Researcher: The target is a LysR family transcriptional regulator from Pseudomonas viridiflava, possibly just one domain, and the binder is a nanobody.

Target sequence: MINHPQHKKYFAMRRLNLNHLHTFSLVIAHGSFSAAAERLHLTQPAVSLQVRQLEDQLNLRLIERVGKRLKPTSAGGALLQHISRTAAVVEDTLL

Starting nanobody: QVQLQESGGGLVQPGGSLRLSCIASGRTSSILSVGWFRQVPGKERTFVSGILWAFGTTYYVNSVKGRFTISRDRAKNTVYLQMNSLKPEDTAVYYCAAQDVYTGNLYWGQGTQVTVSS

Modelled complex:
């Protein structure tokens, strides 16, 4: 039986590293890899690697540079919105 | 579209405390972060503090670290700024701003005046 593409995508989402999602959120919030690195007490290469690993795992680009600014791609924006929704559902479930 | 409403500003003596509130309404599912900025007449708005909406991670400008505390209540769509040990240089209009997940741009509230004076 060939695995359905939806099953593979669902499985990948369940293996995502929360630290990588957090790092991605901070990079966008600060508009800078170096500013996020300072807040996380990490090197900029380490922050860049965490975002790259997230992108590779999802097979999606999440950040684009527009001039001097970092902005989320459409996939990046959708991921950030899903992070917010998931956090709310977890809070409701645990209470 | 996100709407923001600040409250809690006022007049206080040096060393005093105030708590600002910012209530968000509208499309709040698209909020990445909420922050506080302040503006003195004739100068640009400057960053004070921010919080990631989902993760709760906080960050501050150095001049307020240890004196100001940002927090959020996701159930009430509200962000707070507890301001302790207030100094005259903290006098400004304080603005709440919400950052959009898709564009990274800020939506602004109307502002609330904080005055620290003897």
């Amino acid at each position: 039986m060939i695995n359905h593409p939806q099953h593979k995508k669902y499985f990948a989402m369940r293996r995502l590293n929360l630290n990588h999602l957090h790092t991605f959120s901070l990079v966008i919030a600060h508009g800078s890899f170096s500013a996020a690195a300072e807040r996380l007490h990490l090197t900029q290469p380490a922050v860049s690697l965490q975002v790259r690993q997230l992108e590779d795992q999802l097979n999606l680009r999440l950040i684009e540079r527009v001039g001097k600014r970092l902005k989320p791609t459409s996939a990046g924006g959708a991921l950030l919105q899903h992070i917010s929704r998931t956090a709310a559902v977890v809070e409701d479930t645990l209470l | 579209q996100v709407q923001l409403q600040e409250s809690g500003g006022g007049l206080v003596q040096p060393g005093g405390s105030l708590r600002l509130s910012c209530i968000a309404s509208g499309r709040t599912s698209s909020i990445l972060s909420v922050g506080w900025f302040r503006q003195v007449p004739g100068k640009e708005r400057t960053f004070v503090s921010g919080i990631l909406w989902a993760f709760g991670t906080t960050y501050y400008v150095n001049s307020v670290k240890g004196r100001f505390t940002i927090s959020r209540d996701r159930a009430k769509n509200t962000v707070y700024l507890q301001m302790n040990s207030l100094k005259p240089e903290d006098t400004a209009v304080y603005y709440c701003a919400a950052q959009d997940v898709y564009t990274g741009n800020l939506y602004w509230g109307q502002g609330t005046q904080v005055t620290v004076s003897s």

Where is the site?

Modeller: Mostly on helices, around target L21 to H30 and G77 to E91. Structures and binding effects here are computed calls based on how a structure prediction scores the interface, not measurements. Numbering runs sequentially along each chain, without an antibody scheme. Mutated residues are always the binder's, and their partners the target's.

Researcher: Start with S29F and Y102L. In CDR1, S29 hydrogen-bonds to Q81. In CDR3, Y102 does too, and packs against G77, A78 and Q81.

Modeller: A large predicted loss, with no reliable pose. Both side chains give up their hydrogen-bonding groups, which may matter beside a glutamine.

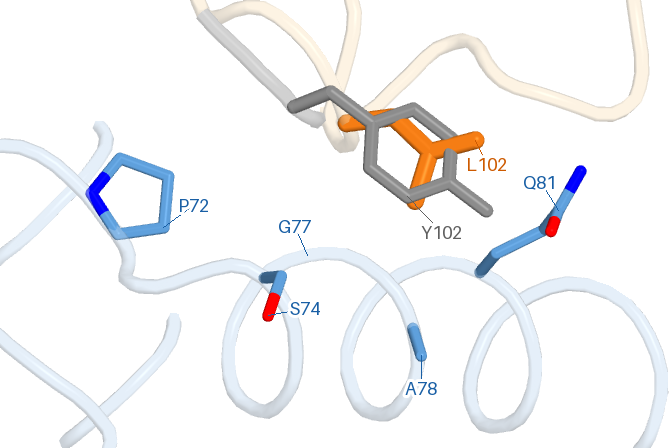
Y102L overlaid on the earlier pose near target G77, A78 and Q81, with the old side chain gray, the new orange and the target blue. These views use one predicted model apiece and draw its polar contacts as dashes; a bond that most other predictions lack is treated as absent in the text.

Researcher: What about Y102I with Y59R? Y59, in CDR2, lies against L26 and H30.

Modeller: The calculation strongly disfavors the pair and cannot place the binder confidently. Arginine may cover L26 less well than a flat ring, though either mutation could be responsible.

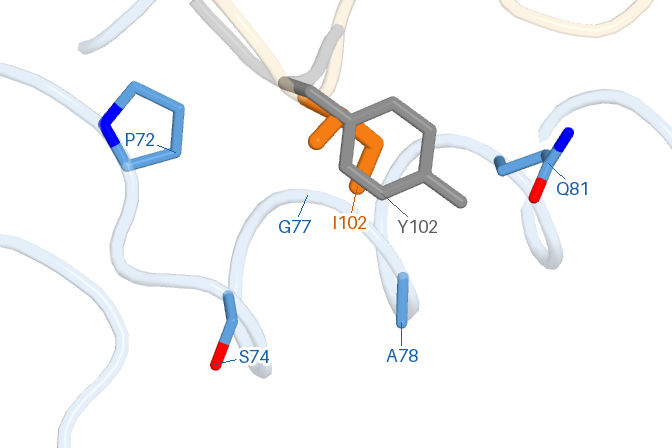
Y102I overlaid on the earlier pose near target G77, A78 and Q81.

Researcher: And V101I alone? This CDR3 valine touches L80 and Q81.

Modeller: Predicted affinity is far lower, and the pose becomes uncertain. Isoleucine adds just one carbon, suggesting a tight fit here.

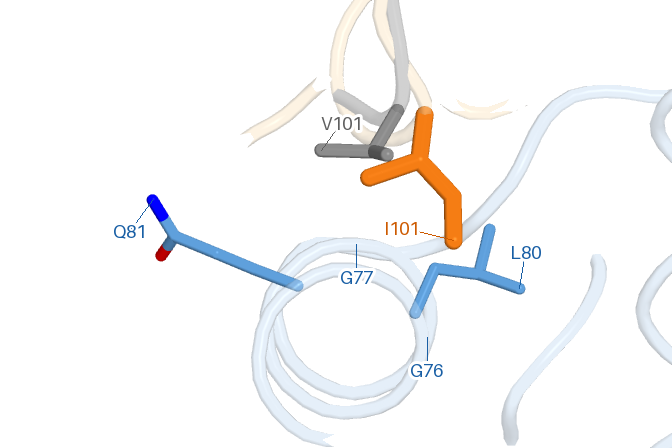
V101I overlaid on the earlier pose near target L80 and Q81.

Researcher: Take V101A with F55L. F55, in CDR2, sits among L21, H22, S25 and I83.

Modeller: That design is far inferior by the score and has no dependable pose. Both side chains shrink, probably leaving hydrophobic surface poorly covered.

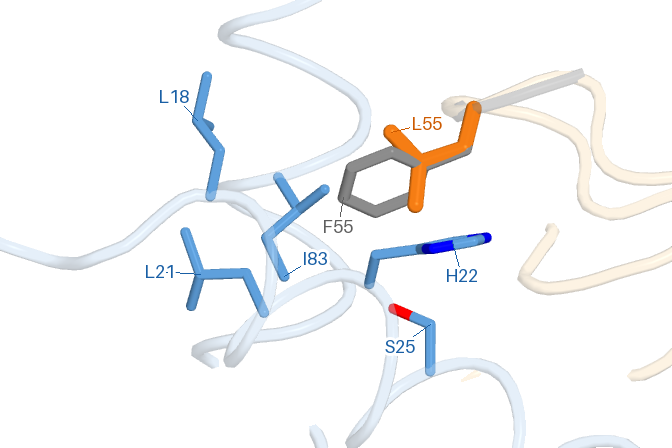
F55L overlaid on the earlier pose near target L21, H22, S25 and I83.

Researcher: How about Y102F and N105D? N105, also in CDR3, only grazes K71.

Modeller: Together they are predicted to be very damaging. No clear pose emerges, although aspartate could in principle pair with lysine. The lost hydroxyl and added charge cannot be judged separately.

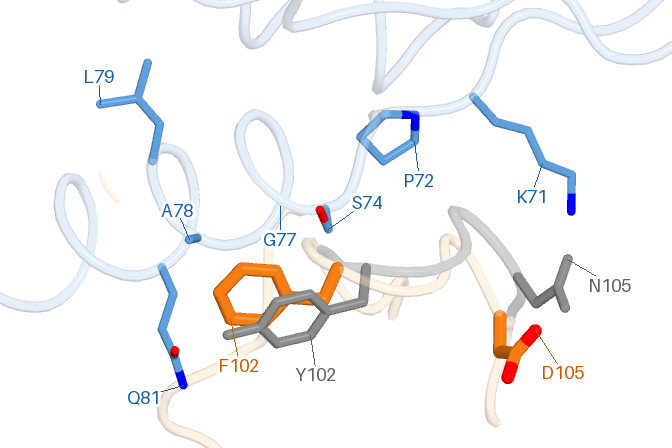
Y102F and N105D overlaid on the earlier pose near target K71, G77 and Q81.

Researcher: Y59H and V101R replace the residues against L26 and H30, and against L80 and Q81. What happens?

Modeller: A large predicted loss, in a different pose. H59 hydrogen-bonds to Q81 and touches R85, while R101 contacts L18 and hydrogen-bonds to N19 and H22. Arginine probably cannot fit where valine sits.

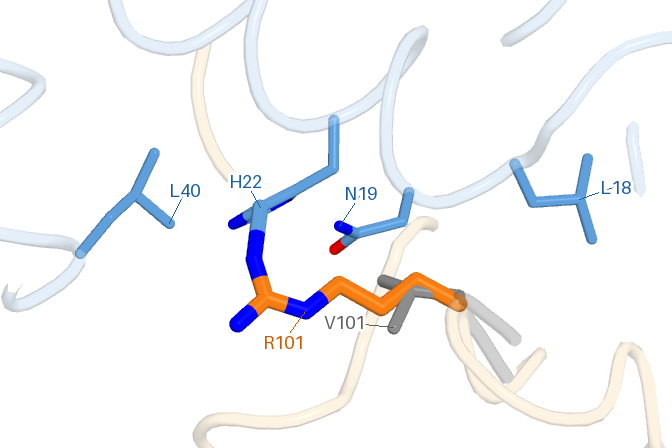
V101R near target L18, N19 and H22, with the old binder overlaid on the new pose.

Researcher: Consider S30T and A54D. S30, in CDR1, brushes Q81, and A54, in CDR2, rests on I83.

Modeller: These are heavily disfavored by the calculation, leaving the placement unresolved. A carboxylate against hydrophobic I83 would be costly, though threonine may contribute too.

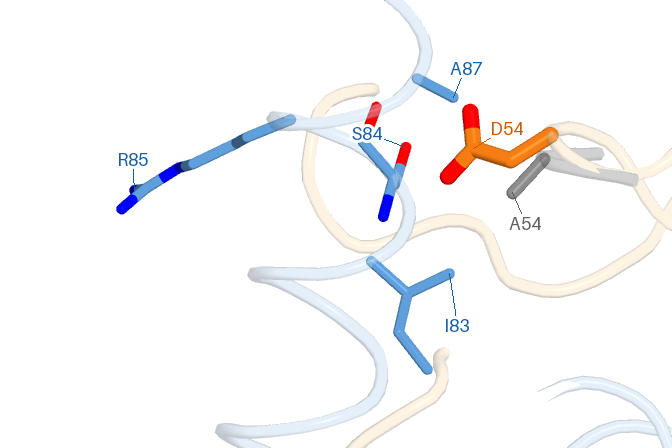
A54D overlaid on the earlier pose near target I83 and S84.

Researcher: What of S29R and F55M, changing a hydrogen-bond partner of Q81 and the ring between H22 and I83?

Modeller: Predicted affinity is much lower, with no trustworthy pose. Target R85 could repel the arginine, and flexible methionine may fill the ring's space poorly.

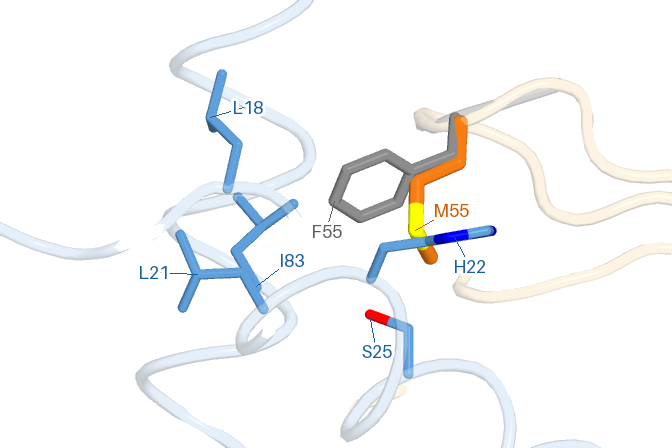
F55M overlaid on the earlier pose near target L21, H22 and I83.

Researcher: And S29D with Y102K, where both original residues hydrogen-bond to Q81?

Modeller: A predicted gain, making this the best design so far, so both carry forward. D29 forms a salt bridge with R85 and a backbone hydrogen bond to S84, while K102 only skims P72, G77 and Q81. Charge pairing is the likely benefit, though it isn't isolated. Evidently those two original hydrogen bonds are replaceable.

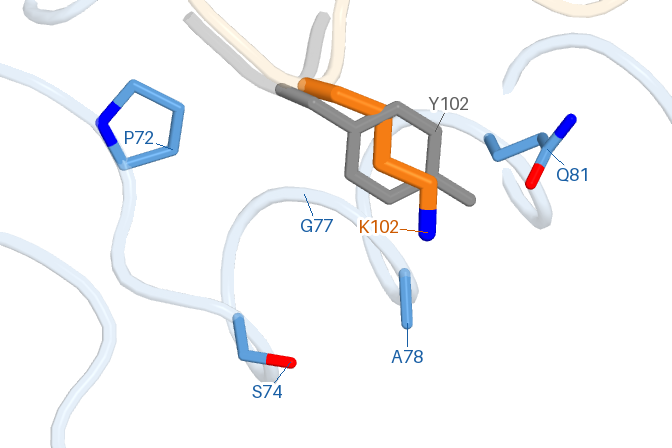
Y102K near target P72, G77 and Q81.

Researcher: On that background, take L52Q and Y59S. L52, in CDR2, meets S25 and L26, and Y59 covers L26 and H30.

Modeller: The pair is far inferior by the score, without a settled pose. Both turn more polar, plausibly stripping hydrophobic cover from L26.

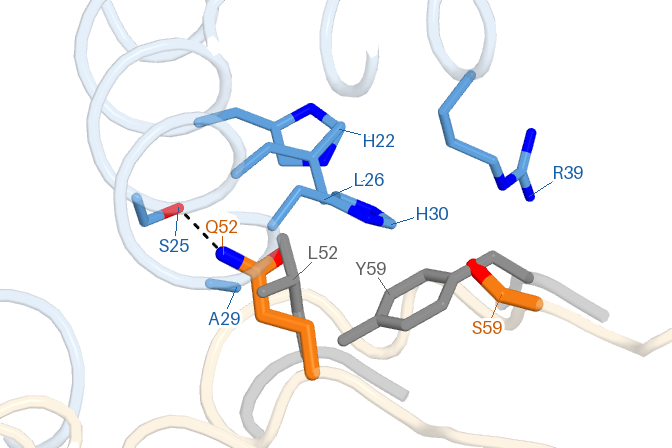
L52Q and Y59S near target S25, L26 and H30.

Researcher: What about L32M and F55Y? L32, in CDR1, nestles among S25, I28, A29 and L80, and F55 also touches S25.

Modeller: They are predicted to be severely damaging, and the binder finds no convincing position. Both look conservative, but enclosed spots may reject an unbranched chain or an extra hydroxyl.

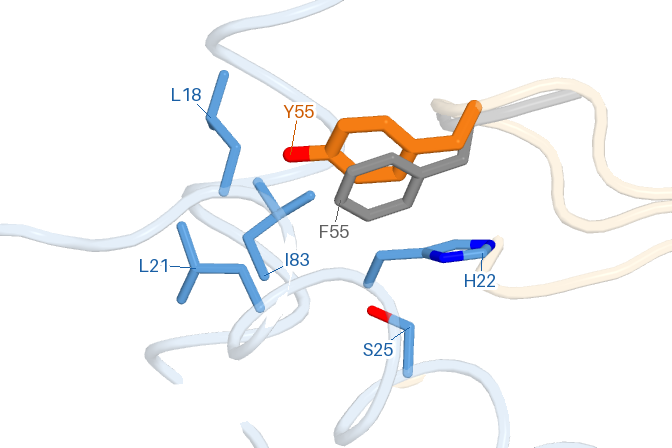
F55Y overlaid on the earlier pose near target L21, H22, S25 and I83.

Researcher: Then L52Y with T58N? L52 lies on S25 and L26, and the CDR2 backbone at T58 hydrogen-bonds to R39.

Modeller: The calculation disfavors this by a wide margin and gives no firm pose. Asparagine could keep a backbone bond, so tyrosine's bulk is my tentative suspect.

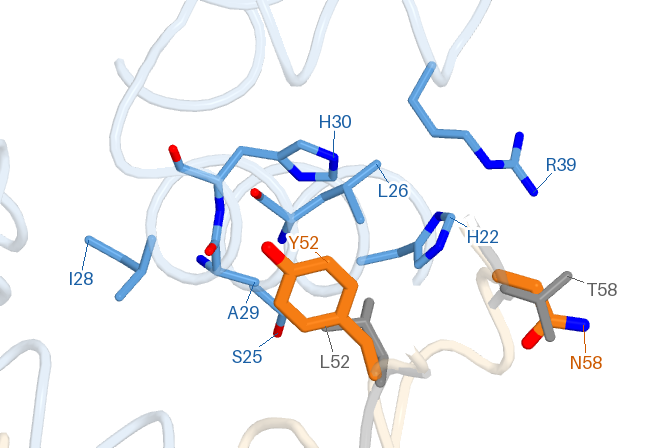
L52Y and T58N overlaid on the earlier pose near target S25, L26 and R39.

Researcher: How do L32F and L52Q fare, replacing two leucines that share S25?

Modeller: Predicted affinity is lower, and the pose changes. F32 now meets L18, L21, H22 and I83, while Q52 hydrogen-bonds to S25 and touches I83 and S84. The leucines' shapes may help fix the original orientation.

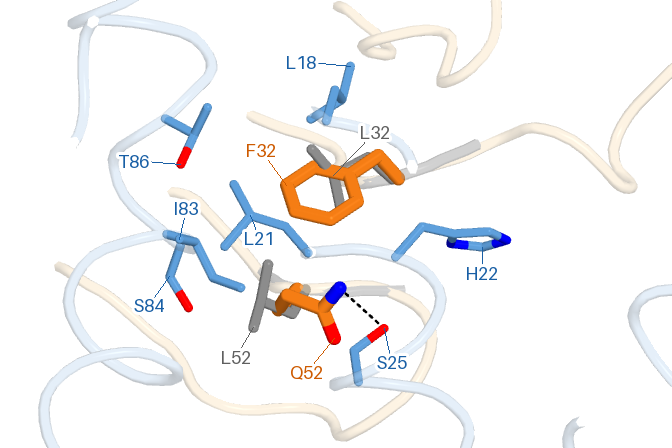
L32F and L52Q near target L21, S25 and I83, with the old binder overlaid on the new pose.

Researcher: And S30L alone, where serine makes only slight contact with Q81?

Modeller: It brings a large predicted loss and an indefinite pose. So light a contact doesn't explain that, but the loop may need a small polar residue.

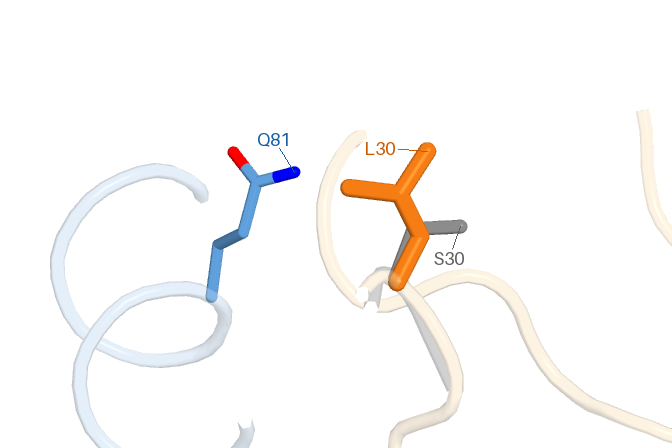
S30L overlaid on the earlier pose near target Q81.

Researcher: What does L106Y do? This CDR3 leucine has no consistent target contact.

Modeller: It is superior by the score and is kept in the best design so far. Y106 just reaches target A29, and binder T103 loses its backbone hydrogen bond to K71. These contacts don't account for the result; perhaps the ring supports the loop.

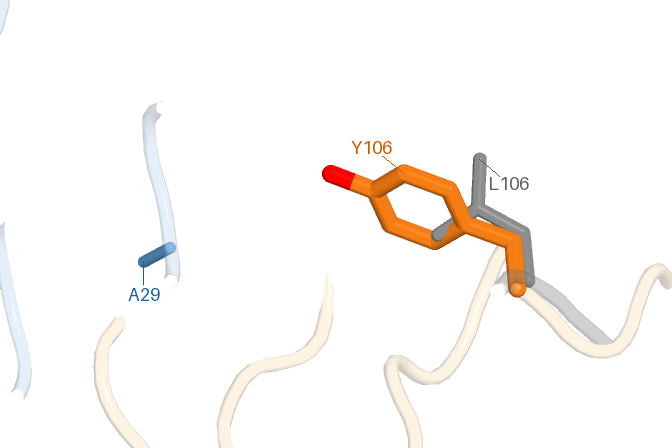
L106Y near target A29.

Researcher: Take I31D and V101T. I31, in CDR1, grazes S84, while V101 packs against L80 and Q81.

Modeller: The combination is predicted to be highly damaging, with no assured pose. Threonine has valine's shape but would bring a hydroxyl toward L80, and I31D also sacrifices a hydrophobic side chain.

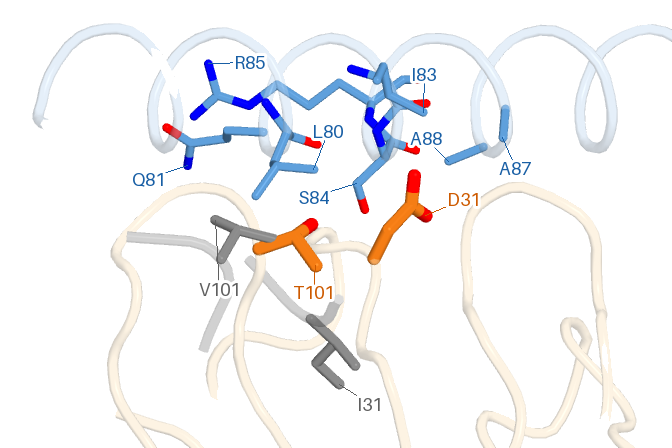
V101T and I31D overlaid on the earlier pose near target L80, Q81 and S84.

Researcher: What about T57D and T103I? T57, in CDR2, packs against H22 and hydrogen-bonds to it, and T103, in CDR3, brushes K71 and P72.

Modeller: Predicted affinity is far lower. Yet D57 keeps the H22 bond and adds contact with L26, while I103 grazes K71. Elsewhere, binder D29 gains packing on R85 and Q99 bonds to the backbone of target A29, but binder S30 and N105 lose hydrogen bonds to Q81 and K71. Those losses, or a charge beside L26, might be responsible.

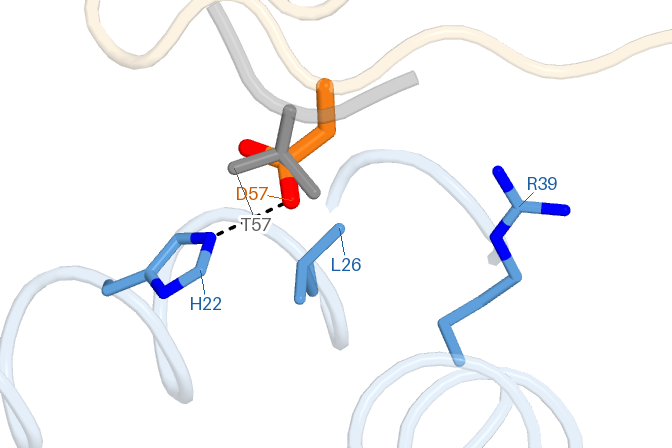
T57D near target H22, L26 and R39.

Researcher: And K102F with G104A, both in CDR3? K102 skims P72, G77 and Q81, and G104 skims K71 and P72.

Modeller: The calculation favors them, and both join the best design so far. F102 packs against G77 and Q81, while A104 lightly touches I28, K71 and P72. Binder T103 regains its K71 bond, D29 packs on R85, and Q99 shifts its hydrogen bond from the backbone of target I28 to that of A29. The ring may lie well over small G77, and alanine may stiffen the loop, but neither is isolated. Phenylalanine also appears in the earlier predicted loss with N105D, so context matters.

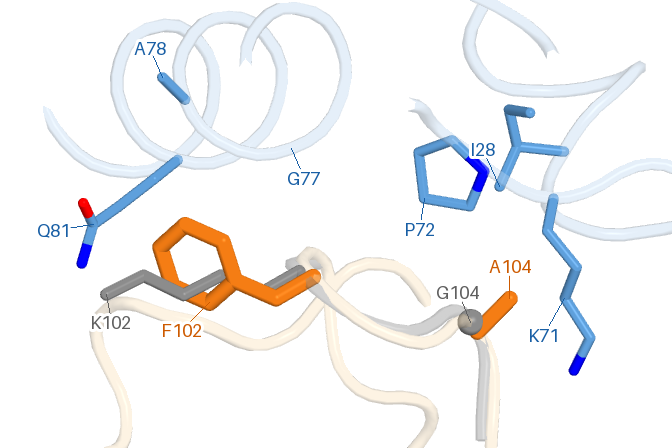
K102F and G104A near target I28, K71, G77 and Q81.

Researcher: What about L52Y by itself, replacing the leucine on S25 and L26?

Modeller: A large predicted loss. Y52 contacts L26, A29 and H30 and hydrogen-bonds to H30, and framework R72 gains a salt bridge with target E91. However, position 52 leaves S25, and binder Y59 loses L26. The larger ring seems to disrupt packing that the new polar bonds cannot replace.

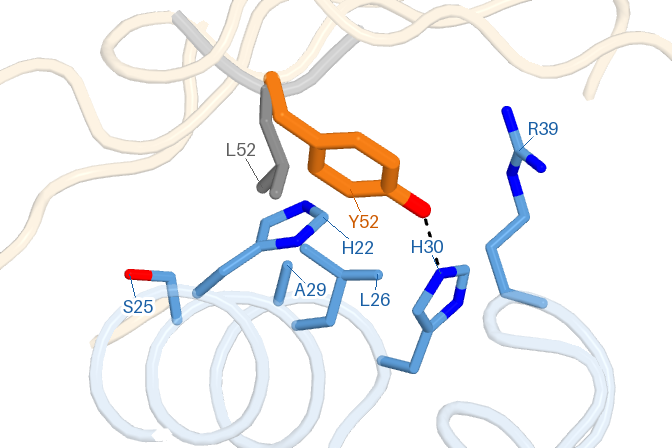
L52Y near target S25, L26, A29 and H30.

Researcher: Which design is best overall?

Modeller: The one carrying S29D, Y102F, G104A and L106Y. It is far superior to the start by the score, and its interface is confidently predicted.

Final nanobody: QVQLQESGGGLVQPGGSLRLSCIASGRTDSILSVGWFRQVPGKERTFVSGILWAFGTTYYVNSVKGRFTISRDRAKNTVYLQMNSLKPEDTAVYYCAAQDVFTANYYWGQGTQVTVSS

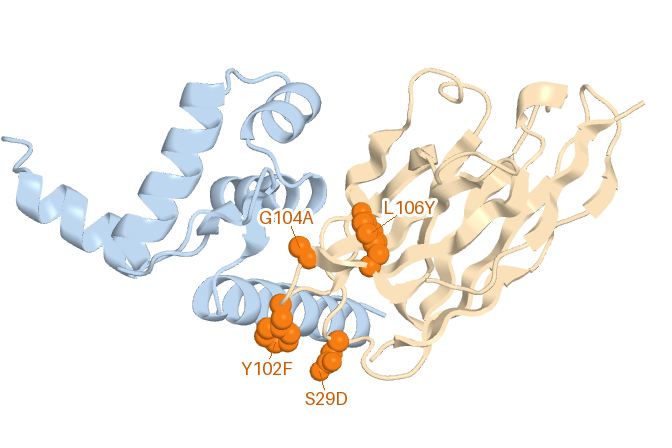
The final complex, with the target pale blue, the binder pale orange and side chains differing from the start as orange spheres.

Researcher: So what does this target want from a binder?

Modeller: The predictions favor a closely fitted hydrophobic core: binder L32, L52, A54, F55, Y59 and V101 against the target surface around L21, S25, L26, I28, L80 and I83. The evidence is clearest for leucine at 52 and valine at 101, since the others change only in pairs.

Around that core, they favor an acid at binder 29 facing target R85, and retain framework R74 paired with target E91. Binder S30 hydrogen-bonds to target Q81, T57 to H22, the T58 backbone to R39, and T103 and N105 to K71. CDR3 offers some freedom, with rings at 102 and 106 and alanine at 104.

They argue against extra bulk at binder 30, 52 and 101 and, less directly, against charges or smaller side chains in the core. New hydrogen bonds are not favored at the expense of that packing.